Designing a helical minibinder against a helix-turn-helix protein

The target is a helix-turn-helix domain-containing protein from Xanthomonadaceae, possibly just one domain of it. Its site combines hydrophobic side chains, charged residues and exposed backbone on helices and adjoining loops.

Target sequence: MENLTASEIIDRLGGTAEVARICQIKSPSVSEWRSKGIPPARRQFLELLKPEAFAAPPAAVVRTFSDKRLSKRALRAKLGLNNDAQLAKMLQLRVELVEAWAEEDQVPSIPQVLRLLGIEEPPPSWRP

Starting binder, 86 residues: SSDDERRLEQIEFQLKMNQNLLEWNEERIEYVEERIRRRRRRREDEEEEEEEEELEEDLEELLEARRSLLNRRRSLMELRDKVRNQ

Modelled complex:
Amino acid sequence: MENLTASEIIDRLGGTAEVARICQIKSPSVSEWRSKGIPPARRQFLELLKPEAFAAPPAAVVRTFSDKRLSKRALRAKLGLNNDAQLAKMLQLRVELVEAWAEEDQVPSIPQVLRLLGIEEPPPSWRP
Amino acid sequence: SSDDERRLEQIEFQLKMNQNLLEWNEERIEYVEERIRRRRRRREDEEEEEEEEELEEDLEELLEARRSLLNRRRSLMELRDKVRNQ
Repeated sequence: MENLTASEIIDRLGGTAEVARICQIKSPSVSEWRSKGIPPARRQFLELLKPEAFAAPPAAVVRTFSDKRLSKRALRAKLGLNNDAQLAKMLQLRVELVEAWAEEDQVPSIPQVLRLLGIEEPPPSWRP
Repeated sequence: SSDDERRLEQIEFQLKMNQNLLEWNEERIEYVEERIRRRRRRREDEEEEEEEEELEEDLEELLEARRSLLNRRRSLMELRDKVRNQ
């Protein structure tokens, strides 16, 4: 089994700011985790909270889509959407969550995005 | 023409993305409907009654999302036909 990188896990959890909120720490600390790795105690906490973020899909599928670097701006353009409210409605996400994604950063690897792109099929019990 | 090909490629991409969400939505609807059916057979107290109301609200949201996705699919198919027939 290939291990997900810390950056991939953070993206699956909703991005740097969301992980900082969940862990009640500052965003620069979470940004450091992308290169240094998630501290073991924090990793255990996050695995318990959202185990689906740590489930590895087939490595070939994940590498293909992660390497494409699809930004929020690019995704909106490809979908023919004009703003974040339209994107949030399509993904069944809160507008505030989608608005927090930086325009040029890769969209977070959350289940709604992964299912949209056909990369992963989250369990039907998963709630937005 | 290459412009028409590019437009059709974009429409097909949007149809595929829309279909991915429809399929997931259908799976979620089936899950919630099964949860509602099981709880109606075993309803015993007020706490279970409140959870059933939450499931029914979830179902309403999923059905509205399905309606929106079906409308978008129909619009995309109509646009595709227009580009193909010009």

Initially, binder helix 1 makes most of the contacts, placing Met17 and Leu21 against a surface formed by target Leu79, Met90, Leu116 and Leu117. Helix 2 touches target Leu79 and Gln92. All structures and outcomes here are computed predictions, untested by experiment. Each step edits the reference, the best design so far.

Step 1. Trp24Phe + Glu54Leu + Ala65Tyr is a better predicted binder and becomes the reference. The pose shifts: on helix 1, Phe24 rests against target Arg115 and Trp126, whereas tryptophan touched Pro111, Gln112, Arg115 and Pro122. On helix 2, Tyr65 keeps alanine's contact with target Gln92 and adds a hydrogen bond to the Met90 backbone, while binder Leu54 has no stable partner. No single edit can be credited.

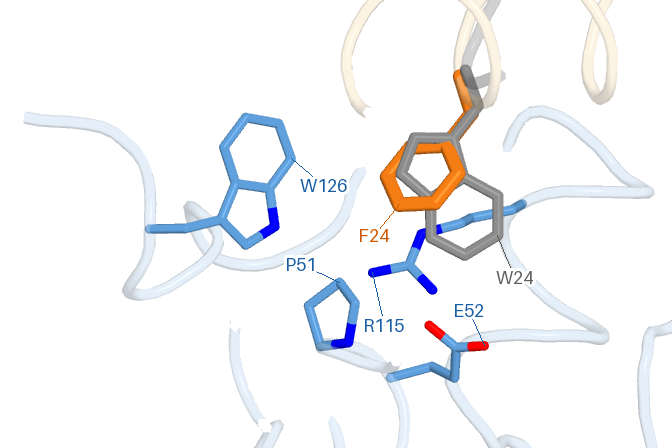
Trp24Phe near target Arg115 and Trp126, with the old binder laid onto the new pose, the old side chain gray, the new one orange and target residues blue. Dashes in these pictures mark polar contacts in a single prediction; the description keeps to bonds found in a majority of the models.

Step 2. Gln10Arg + Met17Trp + Tyr65Asp ranks far worse, yielding no reliable pose. In the reference, Gln10 and Tyr65 hydrogen-bond to target backbone and Met17 lies among target leucines. Tryptophan may crowd those leucines, or aspartate may fail to replace tyrosine's reach.

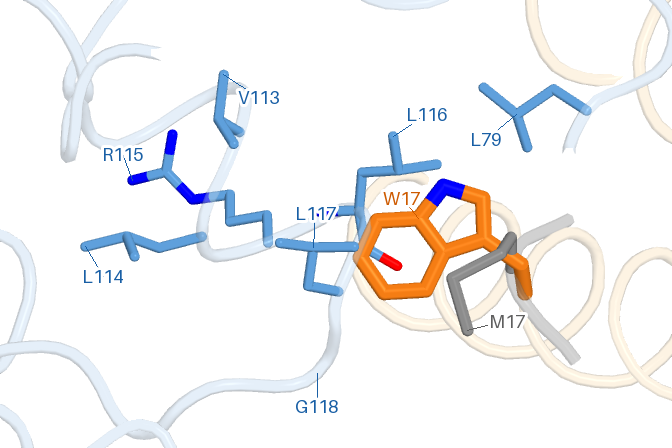
Met17Trp, laid onto the earlier pose, near target Leu79, Leu116 and Leu117.

Step 3. Glu27Met is predicted to impair binding severely, and the binder cannot be placed with confidence. This helix 1 glutamate forms a salt bridge with target Arg127, so its negative charge probably matters.

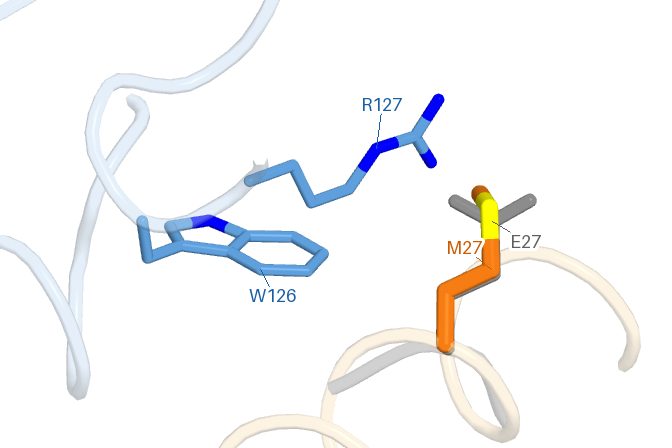
Glu27Met, laid onto the earlier pose, near target Trp126 and Arg127.

Step 4. With Arg28Pro + Glu50Leu + Arg72Lys, predicted binding is greatly reduced and no dependable complex emerges. In the reference, Arg28 hydrogen-bonds to target Gln92, Arg72 bonds to the target Leu79 backbone, and Glu50 has no steady partner. Proline may disrupt helix 1, though its effect is not isolated.

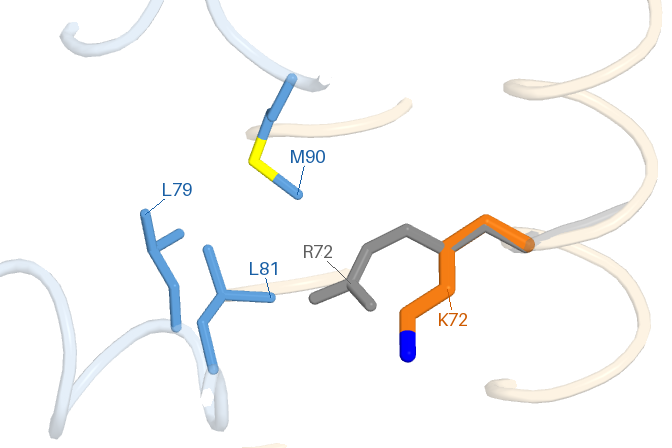
Arg72Lys, laid onto the earlier pose, near target Leu79 and Met90.

Step 5. Asn20Ala is a much poorer predicted binder, with an uncertain pose. Alanine cannot make asparagine's hydrogen bond to the target Leu116 backbone, a bond that plausibly positions helix 1.

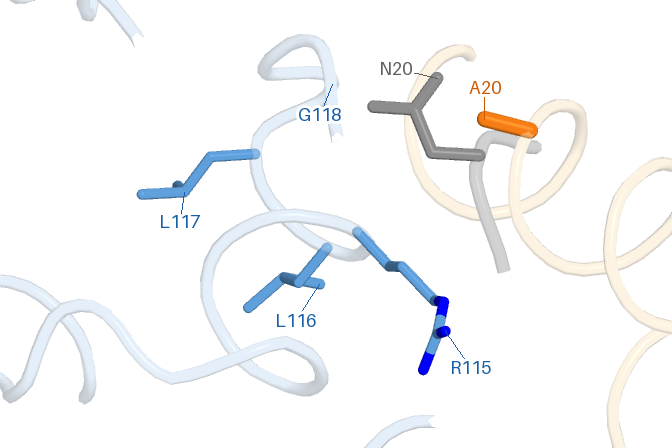
Asn20Ala, laid onto the earlier pose, near target Arg115 and Leu116.

Step 6. Asp58Leu is predicted to improve binding and is carried forward. Aspartate had no lasting contact, whereas leucine on helix 2 settles against target Phe45 and Leu48, probably burying hydrophobic surface. Binder Arg28, Tyr31 and Leu54 also gain contacts with target Leu48, Gln44 and Cys23, respectively.

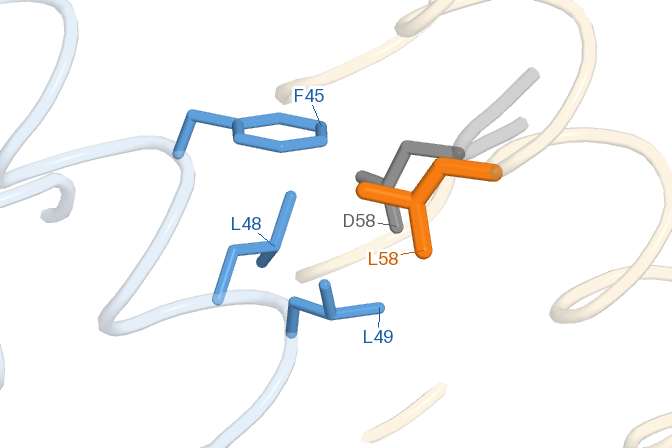
Asp58Leu beside target Phe45, Leu48 and Leu49.

Step 7. Leu55Phe leaves predicted binding essentially unchanged and is not kept. Either hydrophobic side chain covers target Phe45 from helix 2. Binder Leu54 gains contact with target Arg42, while Tyr65 loses its packing against target Met90.

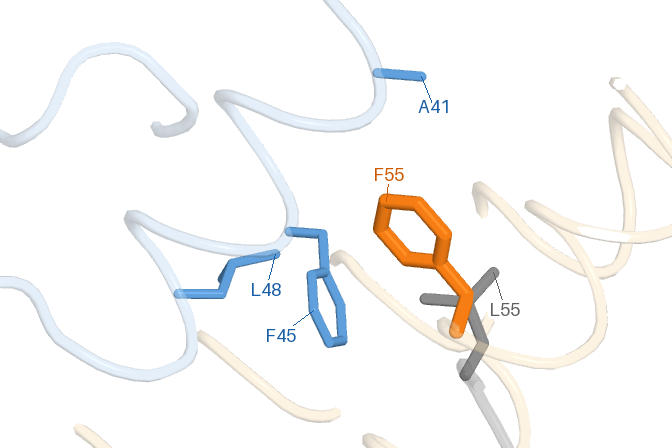
Leu55Phe beside target Ala41, Phe45 and Leu48.

Step 8. Leu21Met + Tyr65Asn + Arg72Phe ranks far worse. Residue 21 trades target Met90 for Leu91 and Gln92. Binder Asn65 and Phe72 still touch the target but lose the hydrogen bonds to its Met90 and Leu79 backbone. Those losses may loosen helix 2, although other contacts change too.

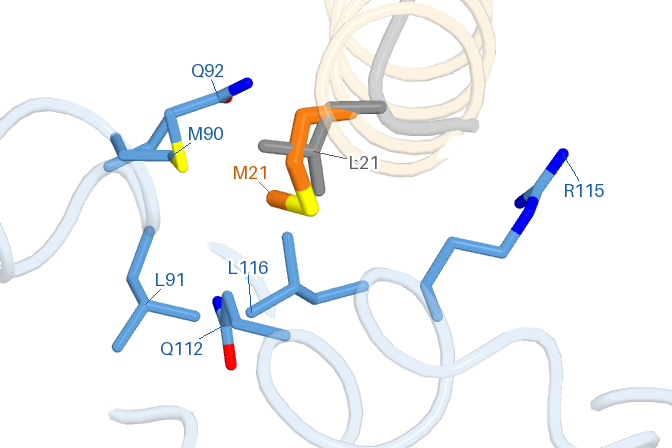
Leu21Met among target Met90, Leu91, Gln92 and Leu116.

Step 9. Glu51Leu + Leu55Phe ranks better, and both edits enter the reference. Leu51, replacing an unengaged helix 2 glutamate, lies against target Ala41 and Arg42, while Phe55 covers target Phe45. Since Leu55Phe alone was neutral, the gain likely comes from Leu51's nonpolar packing, alone or together with Phe55.

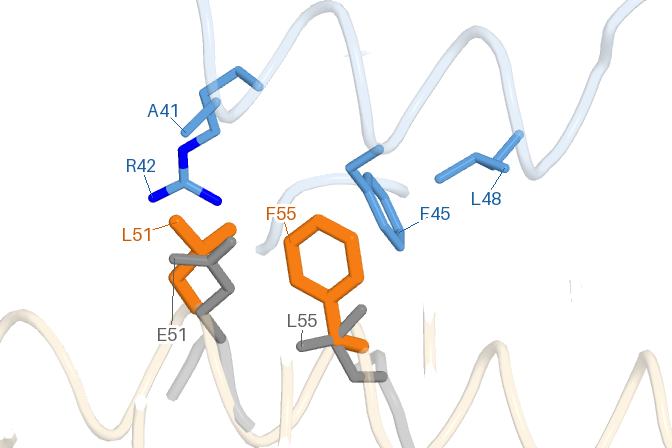
Glu51Leu + Leu55Phe beside target Ala41, Arg42 and Phe45.

Step 10. Met17Ala ranks about the same, so the reference stands. Alanine keeps target Leu116 but cannot reach Leu79 or Leu117, and binder Leu21 loses target Leu91. Methionine's extra packing appears dispensable.

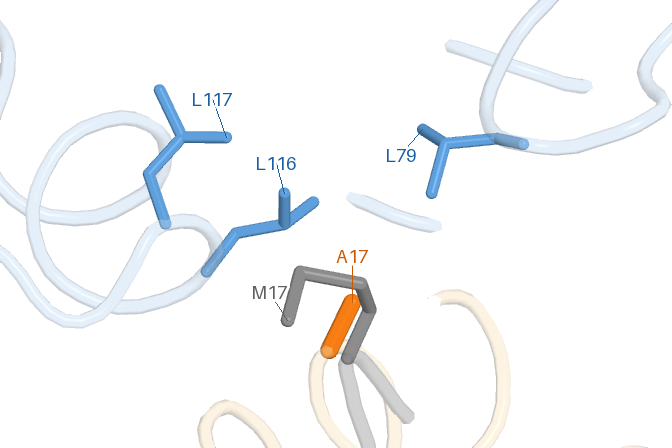
Met17Ala facing target Leu79, Leu116 and Leu117.

Step 11. With Gln10Lys + Tyr31Arg + Arg35Ala, predicted binding is about unchanged. Lys10 loses the hydrogen bond to target Ala77, Arg31 keeps target Leu48 but loses Gln44 and Trp126, and residue 35 remains marginal. Binder Glu27 also loses its bridge to target Arg127. New contacts from binder Phe24 and Arg28 may compensate.

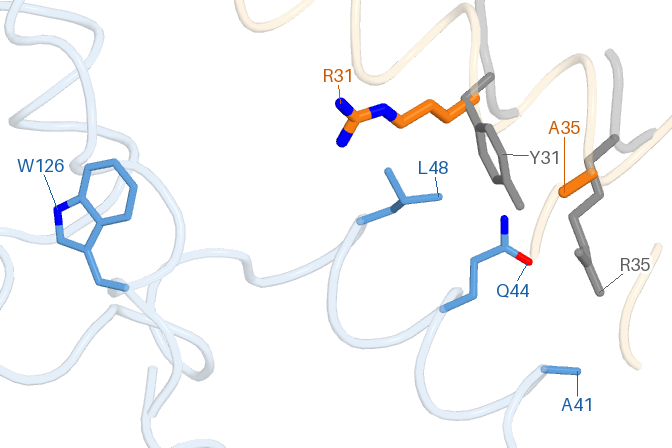
Tyr31Arg + Arg35Ala near target Gln44, Leu48 and Trp126.

Step 12. Arg28Met + Tyr65Ala is a far poorer predicted binder, with no trustworthy pose. In the reference, Arg28 hydrogen-bonds to target Gln92 and the Leu48 backbone, and Tyr65 to the target Met90 backbone. Neither new side chain can supply these bonds, and either loss could be responsible.

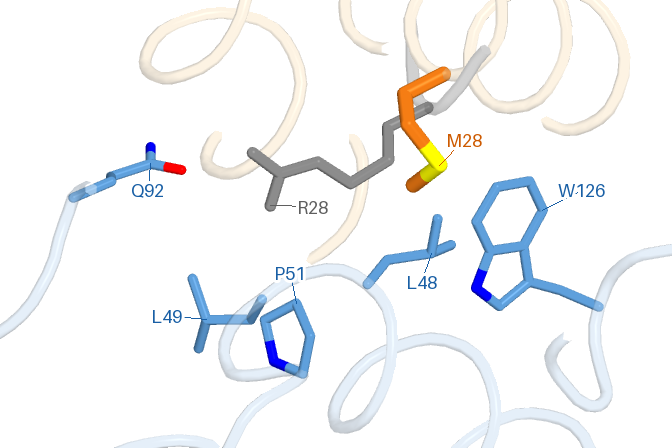
Arg28Met, laid onto the earlier pose, near target Leu48, Gln92 and Trp126.

Step 13. Gln10Lys + Met17Ala ranks roughly level with the reference. Here lysine preserves glutamine's hydrogen bond to the target Ala77 backbone. Ala17 again touches only target Leu116, while binder Asn20 gains a bond to the target Arg115 backbone.

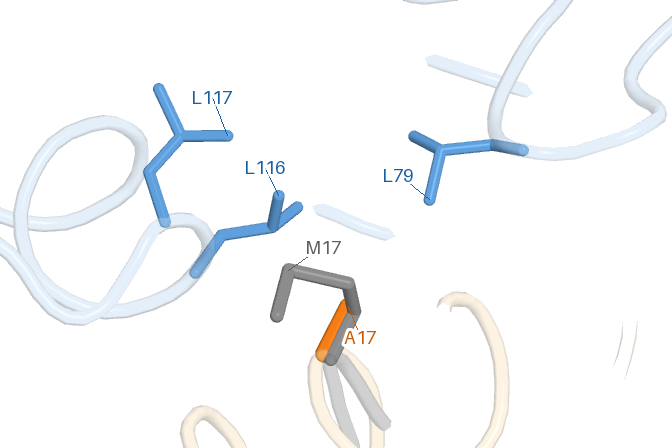
Met17Ala beside target Leu79, Leu116 and Leu117.

Step 14. Met17Ala + Leu54Glu + Arg72Gln leaves predicted binding much the same. Ala17 sheds packing as before, and Gln72 loses the bond to target Leu79 and only grazes Met90. Binder Glu54 gives up target Cys23 and Gln24 but keeps Phe45 and forms a salt bridge with Arg42, which may offset the losses.

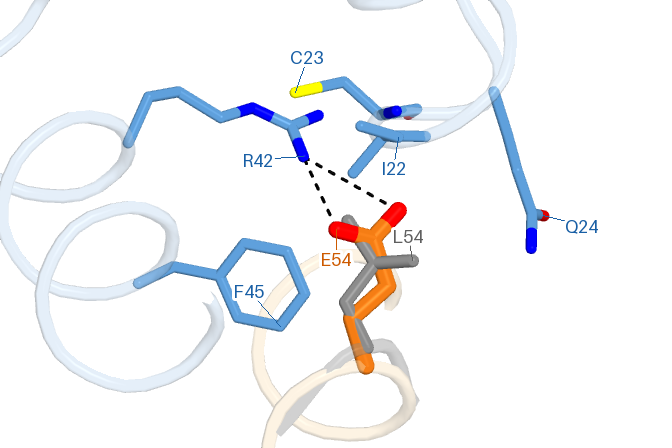
Leu54Glu among target Cys23, Gln24, Arg42 and Phe45.

Step 15. Met17Ala + Tyr31Arg is a comparable predicted binder. Ala17 retains only target Leu116, and Arg31 only target Leu48. As in step 11, tyrosine's contacts with target Gln44 and Trp126 seem optional, perhaps because arginine's aliphatic stem provides enough packing.

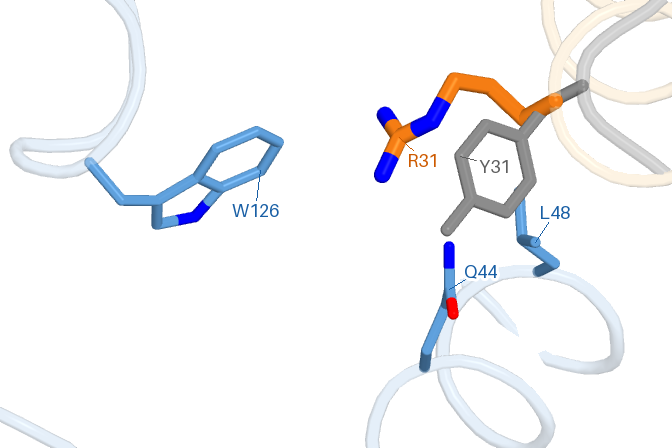
Tyr31Arg beside target Gln44, Leu48 and Trp126.

Step 16. For Leu21Val + Arg35Ser, predicted binding is effectively unchanged. The shorter valine holds target Leu116 but loses Met90 and Leu91. Binder Ser35 takes over from Tyr31 in hydrogen-bonding to target Gln44, and added contacts from binder Phe24 and Arg28 may help.

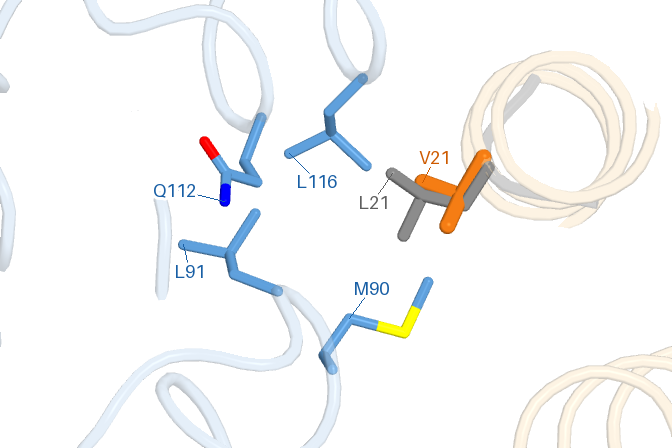
Leu21Val near target Met90, Leu91 and Leu116.

Step 17. Asn18Ser ranks about the same. Both side chains merely brush target Met90 from helix 1, so little is apparently at stake.

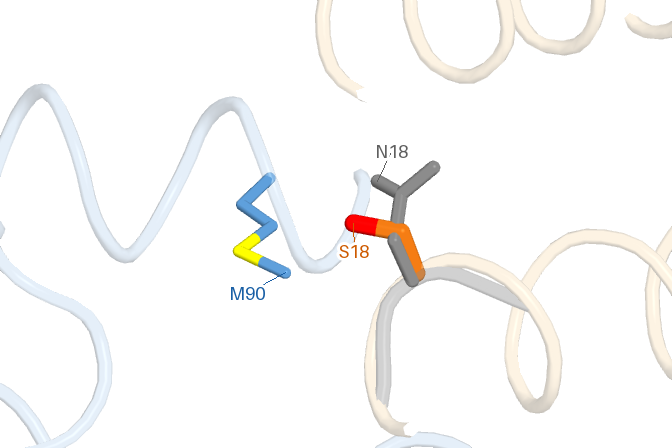
Asn18Ser near target Met90.

Step 18. Phe55Asp is predicted to impair binding greatly. Aspartate scarcely reaches target Phe45, and its charge probably suits that ring much less than leucine or phenylalanine does. Farther away, binder Leu21 loses target Leu91, and Glu27 loses its salt bridge to target Arg115.

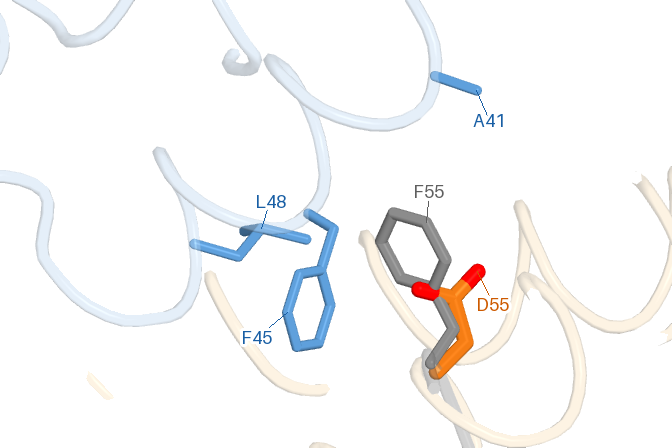
Phe55Asp beside target Ala41, Phe45 and Leu48.

Step 19. Arg35Ala leaves predicted binding about unchanged. Arginine only skims target Ala41 and Gln44, and alanine only Gln44, suggesting a peripheral position. Binder Tyr31 loses its hydrogen bond, while Phe24 and Arg28 gain contacts.

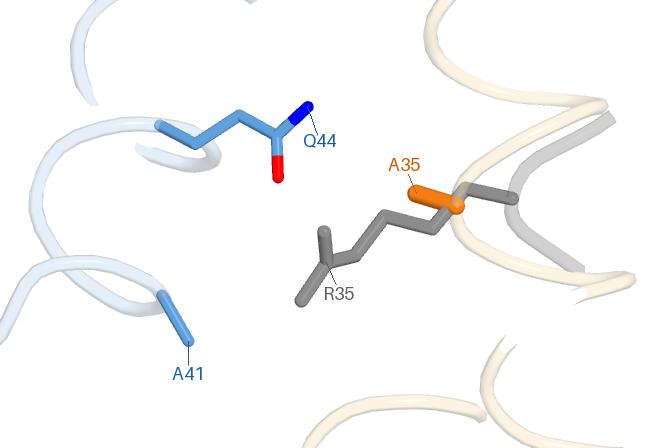
Arg35Ala near target Ala41 and Gln44.

The best design is the reference from step 9, carrying Trp24Phe + Glu51Leu + Glu54Leu + Leu55Phe + Asp58Leu + Ala65Tyr. It is a far better predicted binder than the start, with a confidently modelled interface.

Final binder: SSDDERRLEQIEFQLKMNQNLLEFNEERIEYVEERIRRRRRRREDEEEEELEELFEELLEELLEYRRSLLNRRRSLMELRDKVRNQ

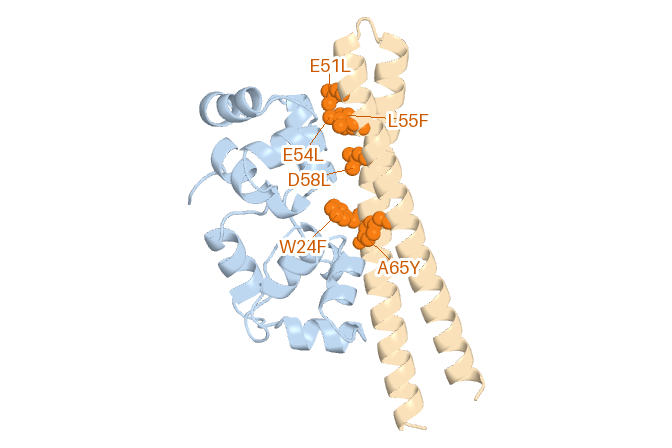
The final complex, with the target pale blue, the binder pale orange and side chains that differ from the start as orange spheres.

The predictions favor a hydrophobic face on binder helix 2: Leu51 against target Ala41 and Arg42, leucine or phenylalanine at 55 against target Phe45, and Leu58 across target Phe45, Leu48 and Leu49. They also favor polar anchors on helix 1, with Asn20 bonding to the target Leu116 backbone and an acidic Glu27 near target Arg115 and Arg127. Binder Arg28 and Tyr65 appear valuable as large hydrogen-bond donors around target Gln92, although both are edited only in combination.

There is more latitude at binder positions 10, 18, 31, 35, 54 and 72, and smaller hydrophobic side chains are tolerated at 17 and 21, though much of this evidence also comes from combined edits. The predictions argue against aspartate at 55 or 58, against replacing the polar anchors with nonpolar side chains and, less directly, against proline within helix 1.